The target is toxin ParE1/3/4 from Alphaproteobacteria.

Target sequence: MKLRYSRGALADLEEIFSYIARDNPRAAARLVERIERVSSLIADQPYIGMVTRNARVRRFPIGNYLIVYEIDVDEVIIQYVRHGARRRPWEGER

Starting nanobody, numbered sequentially along the chain: QVQLVETGGGLVQPGGSLRLSCTASGFTLGNELMTWYRQAPGKQRELVAVIVSEDGTTNYTDSVRGRFTISRDNTKNMVYLQMNSLKPEDTAVYYCNVYGDDSWGQGTQVTVSS

The predicted pose of the binder on its target:
Amino acid sequence: MKLRYSRGALADLEEIFSYIARDNPRAAARLVERIERVSSLIADQPYIGMVTRNARVRRFPIGNYLIVYEIDVDEVIIQYVRHGARRRPWEGER
Amino acid sequence: QVQLVETGGGLVQPGGSLRLSCTASGFTLGNELMTWYRQAPGKQRELVAVIVSEDGTTNYTDSVRGRFTISRDNTKNMVYLQMNSLKPEDTAVYYCNVYGDDSWGQGTQVTVSS
């Protein structure tokens, strides 16, 4: 399938890179390379990610981050990349 | 020059288990995506499982999720695929590969038959 990044996903990657690169530019580059490599794998094998409530949206965890992507007719769209271990600011919502 | 050798295949009854091994040489496991693929006769090679070597994150295709487990042992430079609750549909040659690498090993045959 074709691979496309949303504007939000590109912004997420820039923010992640800039945050890590302040202290360790090589680690930042390695993480971005890893995300790009995983995104290419997802384009080749879109159903490798974990299902969500939306049948067209899947998630691929990678380290402390979560790639969220959408499967469209002939393309995979990386929608955003987020920190996967974030704690909710509210407690006890059940 | 990366070499990957698959072992552990065999004939097993439905519901049985097998553990496949992949011995890596020519590199140390690091930032690579280590994968297991399978190919049944007359079908395309399909991704089964992936492990992100650096952080140990795993993912699986829907048809094997909950039944198969990919793992690694960096001290032995090995990747494994534990296959439980095997079905006739799992019959294929299984390949270990570094994602993006053009070289493929001979694979290991898994046959699930009553």

Every structure here, and every gain or loss in binding, is a computational estimate rather than a measurement.

## Step 1: Leu33Glu

The Leu33Glu variant's predicted affinity is far lower than that of the starting design, which remains the baseline. Binder Leu33, in CDR1, rests against Arg37, Val38 and Leu41 on a target helix, whereas the glutamate variant cannot be placed reliably. Despite the nearby arginine, this spot probably needs a nonpolar side chain, since burying a charge against valine and leucine is costly.

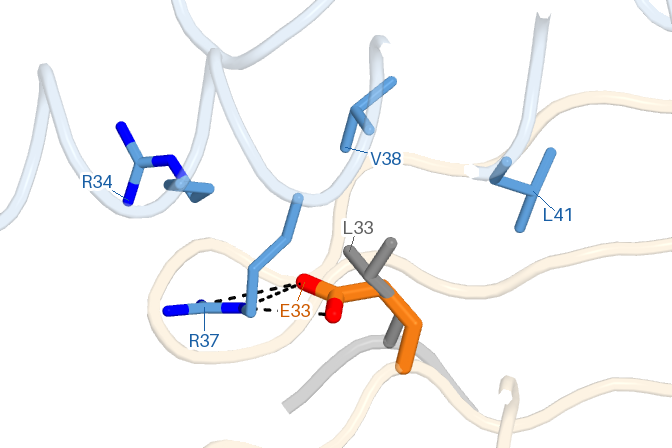
Leu33Glu beside target Arg37, Val38 and Leu41, with the old side chain gray, the new one orange and target residues blue. The close-ups each come from a single predicted structure, whose polar contacts are dashed; the text goes by what most predictions agree on, which may be fewer bonds.

## Step 2: Thr57Ser

Swap in Thr57Ser and the nanobody ends up a stronger predicted binder, making this the baseline. In CDR2, serine keeps threonine's hydrogen bond to the target's Gly63 backbone but eases away from Pro61 and Ile62. Binder Asn59 gains contact with target Ile48, while binder Leu47 loses target Leu41. Dropping the methyl group may let the loop settle better without sacrificing the hydroxyl.

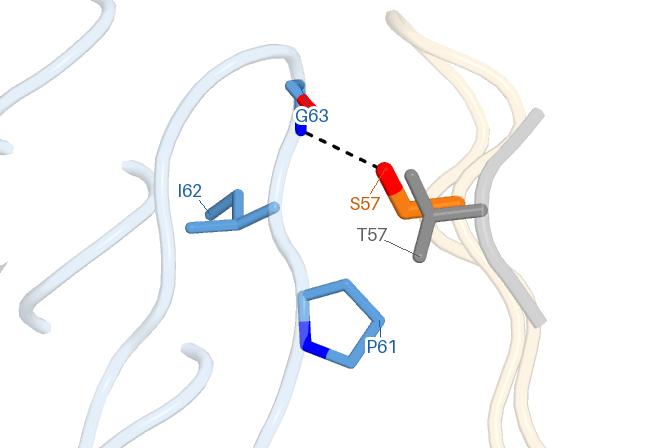
Thr57Ser with target Pro61, Ile62 and Gly63.

## Step 3: Ser57Leu

Following Ser57Leu, the complex shows severely impaired binding in the model, and serine stays. Leucine touches target Ile62 and Gly63 but cannot make the hydrogen bond. Binder Leu47 regains target Leu41, yet binder Leu33, Val50 and Glu54 lose contact with target Leu41, Ile48 and Arg34, respectively. The extra bulk seems to shift the wider interface.

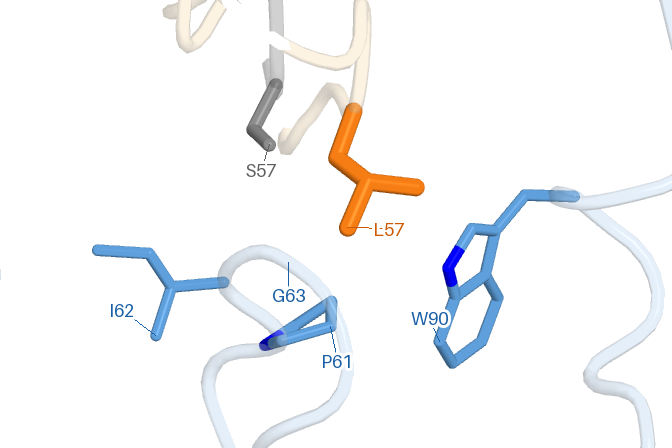
Ser57Leu with target Pro61, Ile62, Gly63 and Trp90.

## Step 4: Gly30Ile and Asp55Leu

If we introduce Gly30Ile and Asp55Leu, we see tighter predicted binding, and both mutations join the baseline. Ile30, in CDR1, brushes target Arg34, where glycine had no lasting contact. Leu55, in CDR2, stays against target Ile62 and Gly63 but gives up aspartate's salt bridge to Arg34 and hydrogen bond to the Gly63 backbone. Binder Glu32 gains a salt bridge to target Arg37, while binder Glu54 stops leaning on Arg34. A nonpolar neighbor may suit Ile62 better, though the credit cannot be divided.

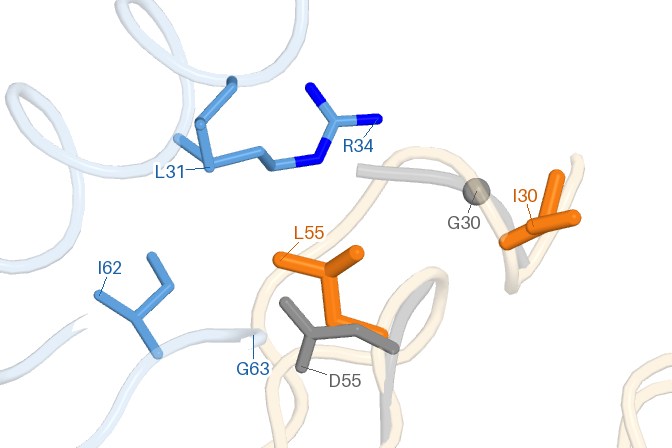
Gly30Ile and Asp55Leu with target Leu31, Arg34, Ile62 and Gly63.

## Step 5: Leu33Gln and Ser57Thr

Computed engagement of the target by the Leu33Gln, Ser57Thr variant wanes sharply, so the baseline holds. No dependable binding arrangement emerges. Glutamine puts a polar group where leucine covered target Val38 and Leu41, and threonine reverses the gain of step 2, so both may contribute.

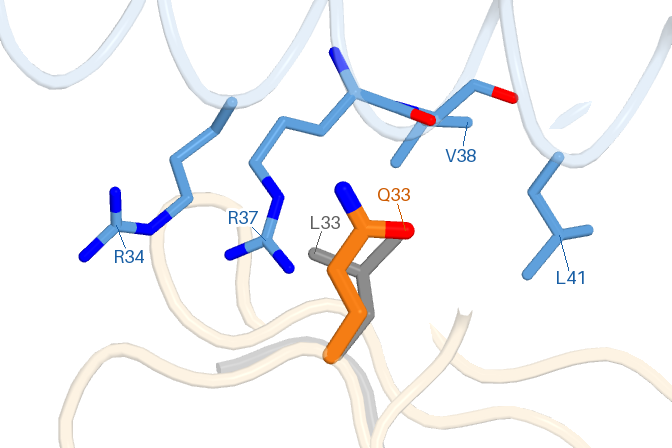
Leu33Gln, laid onto the earlier design's pose, with target Arg37, Val38 and Leu41.

## Step 6: Val52Asn and Ser57Gln

With Val52Asn and Ser57Gln, predicted affinity is far below the baseline's, and neither is kept. Binder Val52, in CDR2, grazes target Arg34, Val38 and Phe60, a largely nonpolar setting for an amide. Glutamine may be too long to reproduce serine's bond to the target's Gly63 backbone. The variant's position is too uncertain to test either idea.

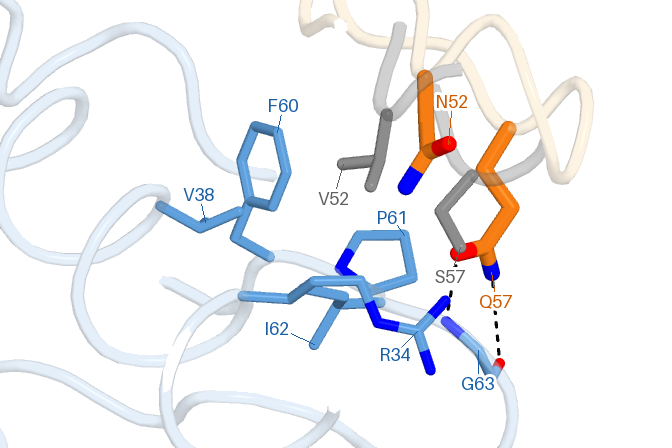
Val52Asn and Ser57Gln with target Arg34, Val38, Phe60, Ile62 and Gly63.

## Step 7: Leu33Ile and Tyr99Asn

Swap in Leu33Ile and Tyr99Asn and the model gives a much weaker binder, which is set aside. Ile33 retains target Arg37 and Val38 but misses Leu41. In CDR3, Tyr99 lies against target Ser40, Leu41 and Asp44, hydrogen bonding to the Ser40 and Leu41 backbones and to Asp44; asparagine merely skims Arg37. New contacts from binder Asn31 to target Arg34 and binder Leu47 to target Leu41 apparently cannot compensate.

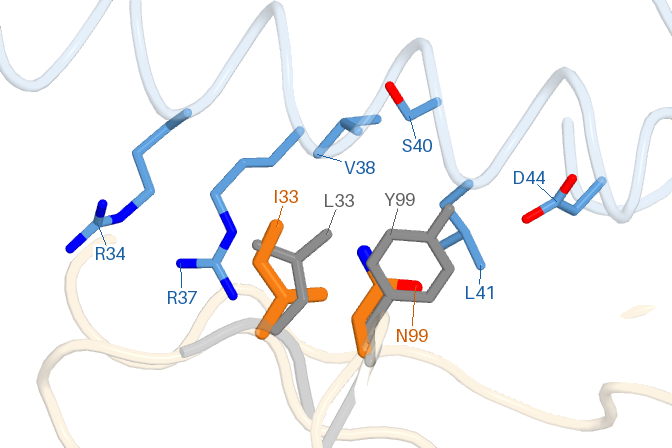
Leu33Ile and Tyr99Asn with target Arg37, Val38, Ser40, Leu41 and Asp44.

## Step 8: Leu55Val and Tyr99Ile

Following Leu55Val and Tyr99Ile, modelled binding is badly impaired, leaving the baseline unchanged. The shorter Val55 trades target Ile62 for Arg34 while keeping Gly63. Ile99 makes only glancing contact with target Leu41, and its side chain cannot hydrogen bond. Losing tyrosine's network is the likelier cause, although the two mutations are not separated.

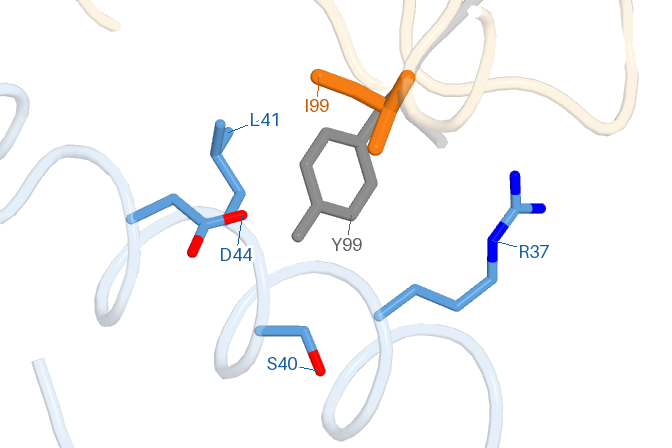
Tyr99Ile with target Arg37, Ser40, Leu41 and Asp44.

## Step 9: Asn31Asp and Glu54Lys

Introducing Asn31Asp and Glu54Lys gives looser predicted binding, and both are dropped. Asp31, in CDR1, keeps the backbone hydrogen bond to target Arg37 and adds a salt bridge to Arg34. In CDR2, however, Glu54's salt bridges to target Arg30 and Arg34 give way to a lysine lying against Arg34. Positive charge beside these arginines plausibly costs more than aspartate gains.

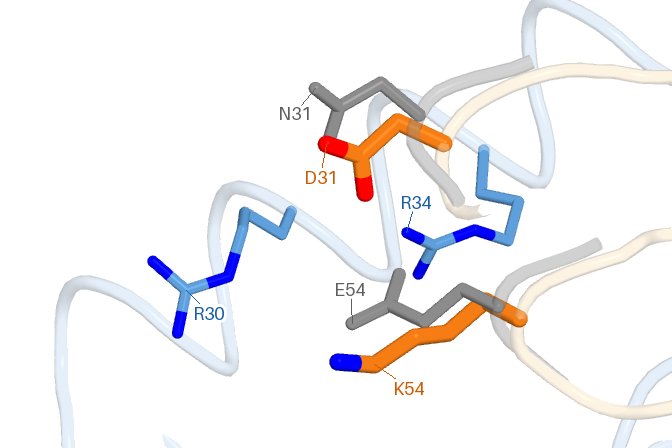
Asn31Asp and Glu54Lys with target Arg30 and Arg34.

## Step 10: Ser57Phe and Asn59His

Predicted engagement by the Ser57Phe, Asn59His variant falls steeply, and the baseline stands. The model finds no trustworthy placement. Phenylalanine removes the hydroxyl beside target Gly63 and probably crowds the site. Histidine may also disturb the fit of binder Asn59, in CDR2, which contacts target Ile48, Gly49 and Phe60 and hydrogen bonds to the Arg59 backbone.

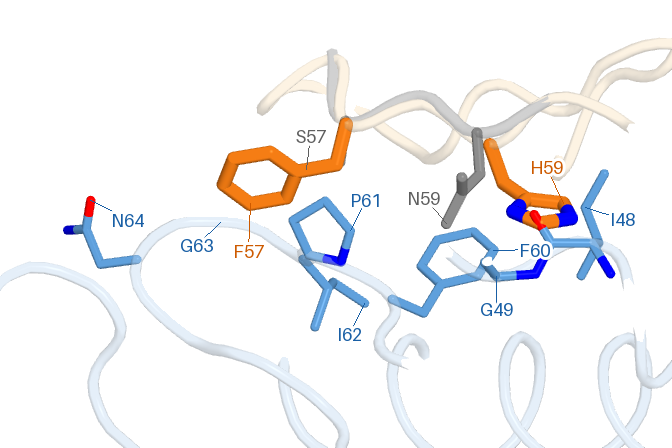
Ser57Phe and Asn59His, laid onto the earlier design's pose, with target Ile48, Gly49, Phe60, Ile62 and Gly63.

## Step 11: Glu54Tyr and Leu55Tyr

The Glu54Tyr, Leu55Tyr variant's computed affinity is higher than the baseline's, and both mutations carry forward. Tyr54 gives up glutamate's salt bridges but lies along target Arg30 and hydrogen bonds to it. Tyr55 keeps target Ile62 and Gly63, extends to Leu31 and Arg34, and hydrogen bonds to the Leu31 backbone. Aromatic rings can cover both arginine and nonpolar side chains while their hydroxyls find polar partners, which may explain the pair's gain.

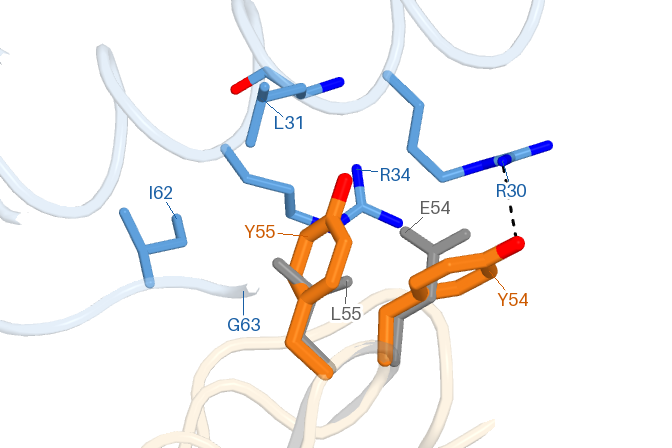
Glu54Tyr and Leu55Tyr with target Arg30, Leu31, Arg34, Ile62 and Gly63.

## Step 12: Thr58Glu and Tyr99His

Swap in Thr58Glu and Tyr99His and the binder is expected to be weaker, so neither is retained. Binder position 58, in CDR2, only grazes target Pro61 with either side chain. His99 still meets target Leu41 but loses Ser40, Asp44 and tyrosine's hydrogen bonds. The smaller ring seems to preserve some nonpolar contact without reaching the polar partners.

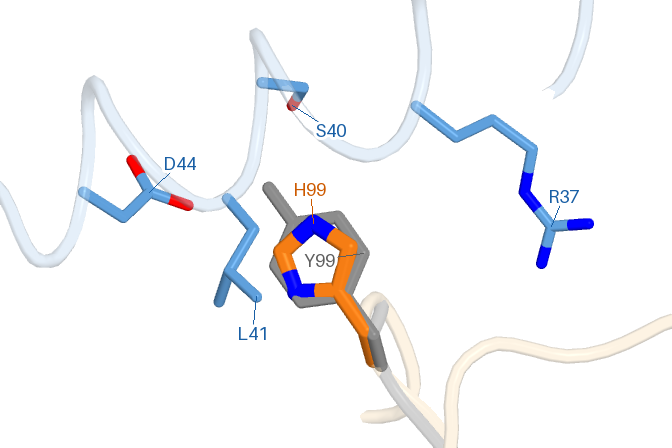
Tyr99His with target Arg37, Ser40, Leu41 and Asp44.

## Step 13: Ile30Thr and Tyr54Gly

Following Ile30Thr and Tyr54Gly, the complex shows impaired predicted binding, and the baseline is kept. Neither new residue holds a lasting target contact, so Ile30's light touch on target Arg34 and Tyr54's grip on Arg30 both disappear. Binder Asn31 and Val52 pick up Arg34, and binder Leu47 picks up target Leu41, but these apparently do not make up the loss.

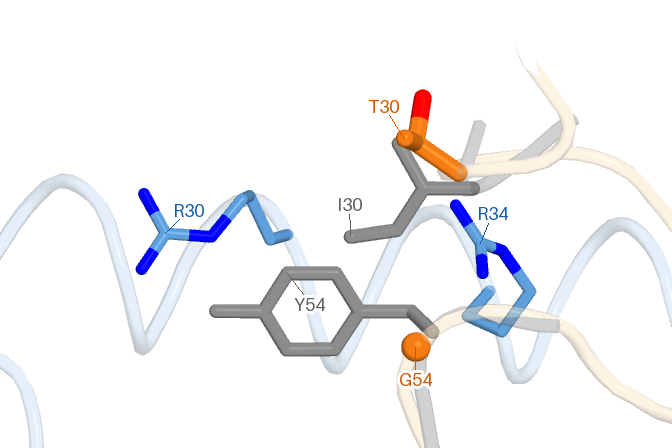
Ile30Thr and Tyr54Gly with target Arg30 and Arg34.

## Step 14: Tyr55Asn and Ser57Tyr

With Tyr55Asn and Ser57Tyr, we see far looser modelled binding, and the pair is discarded. The variant cannot be positioned with confidence. Asparagine is probably too short to span target Leu31 and Ile62 as Tyr55 does, while tyrosine at binder position 57 would hold its hydroxyl well beyond where serine meets target Gly63.

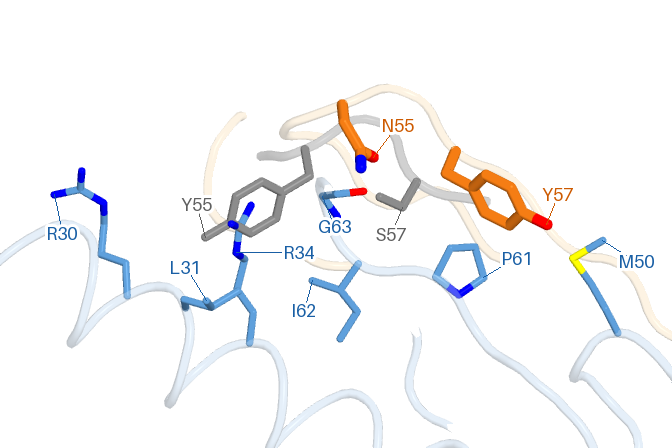
Tyr55Asn and Ser57Tyr with target Leu31, Arg34, Pro61, Ile62 and Gly63.

## Step 15: Leu33Phe and Ser57Ala

Computed engagement by the Leu33Phe, Ser57Ala variant drops markedly, so the baseline stays. No reliable complex emerges. Phenylalanine may be too large for leucine's place against target Arg37, Val38 and Leu41, and alanine lacks the hydroxyl for bonding to target Gly63. Either could be responsible.

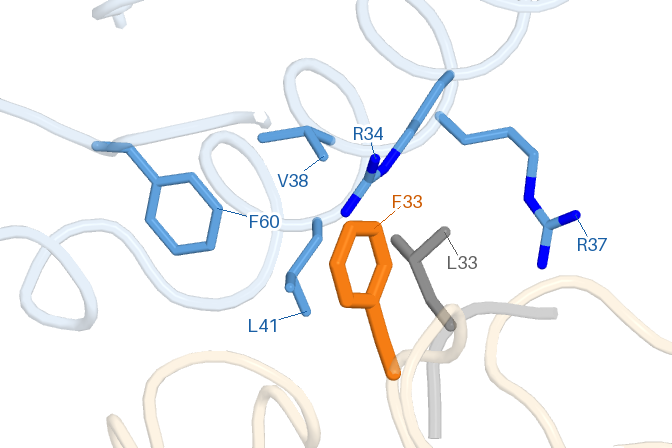
Leu33Phe with target Arg37, Val38, Leu41 and Phe60.

## Step 16: Val52Ile

The Val52Ile variant's predicted affinity is lower than the baseline's, and valine remains. Isoleucine adds target Val38 and Ile62 to valine's contact with Phe60, but binder Leu33 loses target Leu41. The added bulk may nudge its neighbor out of place, so more local contact need not improve the overall fit.

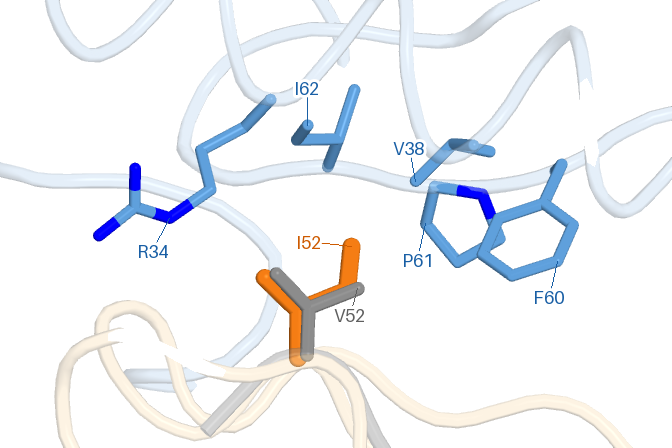
Val52Ile with target Val38, Phe60 and Ile62.

## Step 17: Tyr54Phe and Tyr99Thr

Swap in Tyr54Phe and Tyr99Thr and the prediction is a far weaker binder, so both tyrosines stay. The variant has no well-defined placement. Phenylalanine lacks the hydroxyl for bonding to target Arg30, and threonine is probably too short to replace Tyr99 at target Ser40, Leu41 and Asp44. Earlier replacements of Tyr99 make it the stronger suspect.

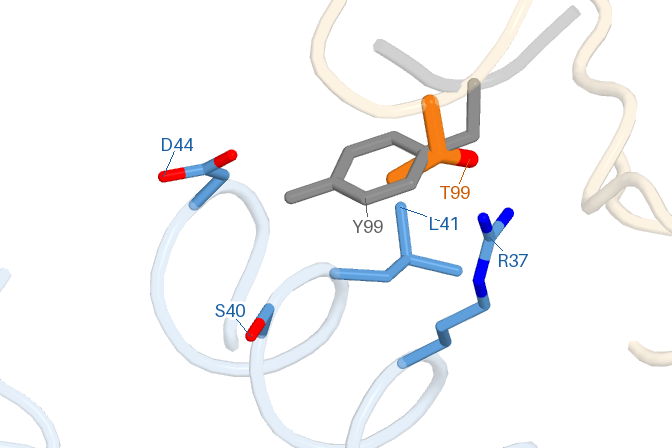
Tyr99Thr with target Arg37, Ser40, Leu41 and Asp44.

## What the target favors

The best design comes from step 11 and differs from the start by Gly30Ile, Glu54Tyr, Asp55Tyr and Thr57Ser. Its predicted binding is much stronger than the starting design's, and its interface is modelled with confidence.

Final sequence: QVQLVETGGGLVQPGGSLRLSCTASGFTLINELMTWYRQAPGKQRELVAVIVSYYGSTNYTDSVRGRFTISRDNTKNMVYLQMNSLKPEDTAVYYCNVYGDDSWGQGTQVTVSS

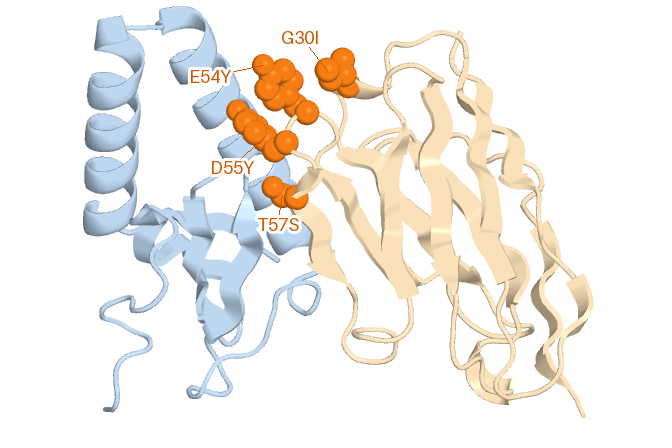
The final complex, with the target pale blue, the binder pale orange and the side chains that differ from the start as orange spheres.

The predictions favor closely fitted nonpolar side chains over target Val38, Leu41, Ile48 and Phe60, supplied by binder Leu33, Leu47, Val50 and Val52. They also favor a small hydroxyl residue, serine, at binder position 57 to bond to the target's Gly63 backbone.

Tyrosines are preferred at binder position 54 against target Arg30, at 55 between target Leu31 and Ile62, and at 99 against target Ser40, Leu41 and Asp44. Every variant lacking Tyr99 fares worse, though each also carries another mutation.

The model also has binder Asn31 and Glu32 engaging target Arg37, binder Asn59 bonding to the target's Arg59 backbone, binder Asp62 pairing with target Arg58, and binder Arg65 bonding to the target's Ile48 and Gly49 backbones. The value of these individual contacts is untested.

The predictions argue against charge at binder position 33 and added bulk at 52 or 57. More tentatively, since the evidence comes from paired mutations, they discourage other replacements of Leu33, shorter side chains at 99, and positive charge facing target Arg30 and Arg34.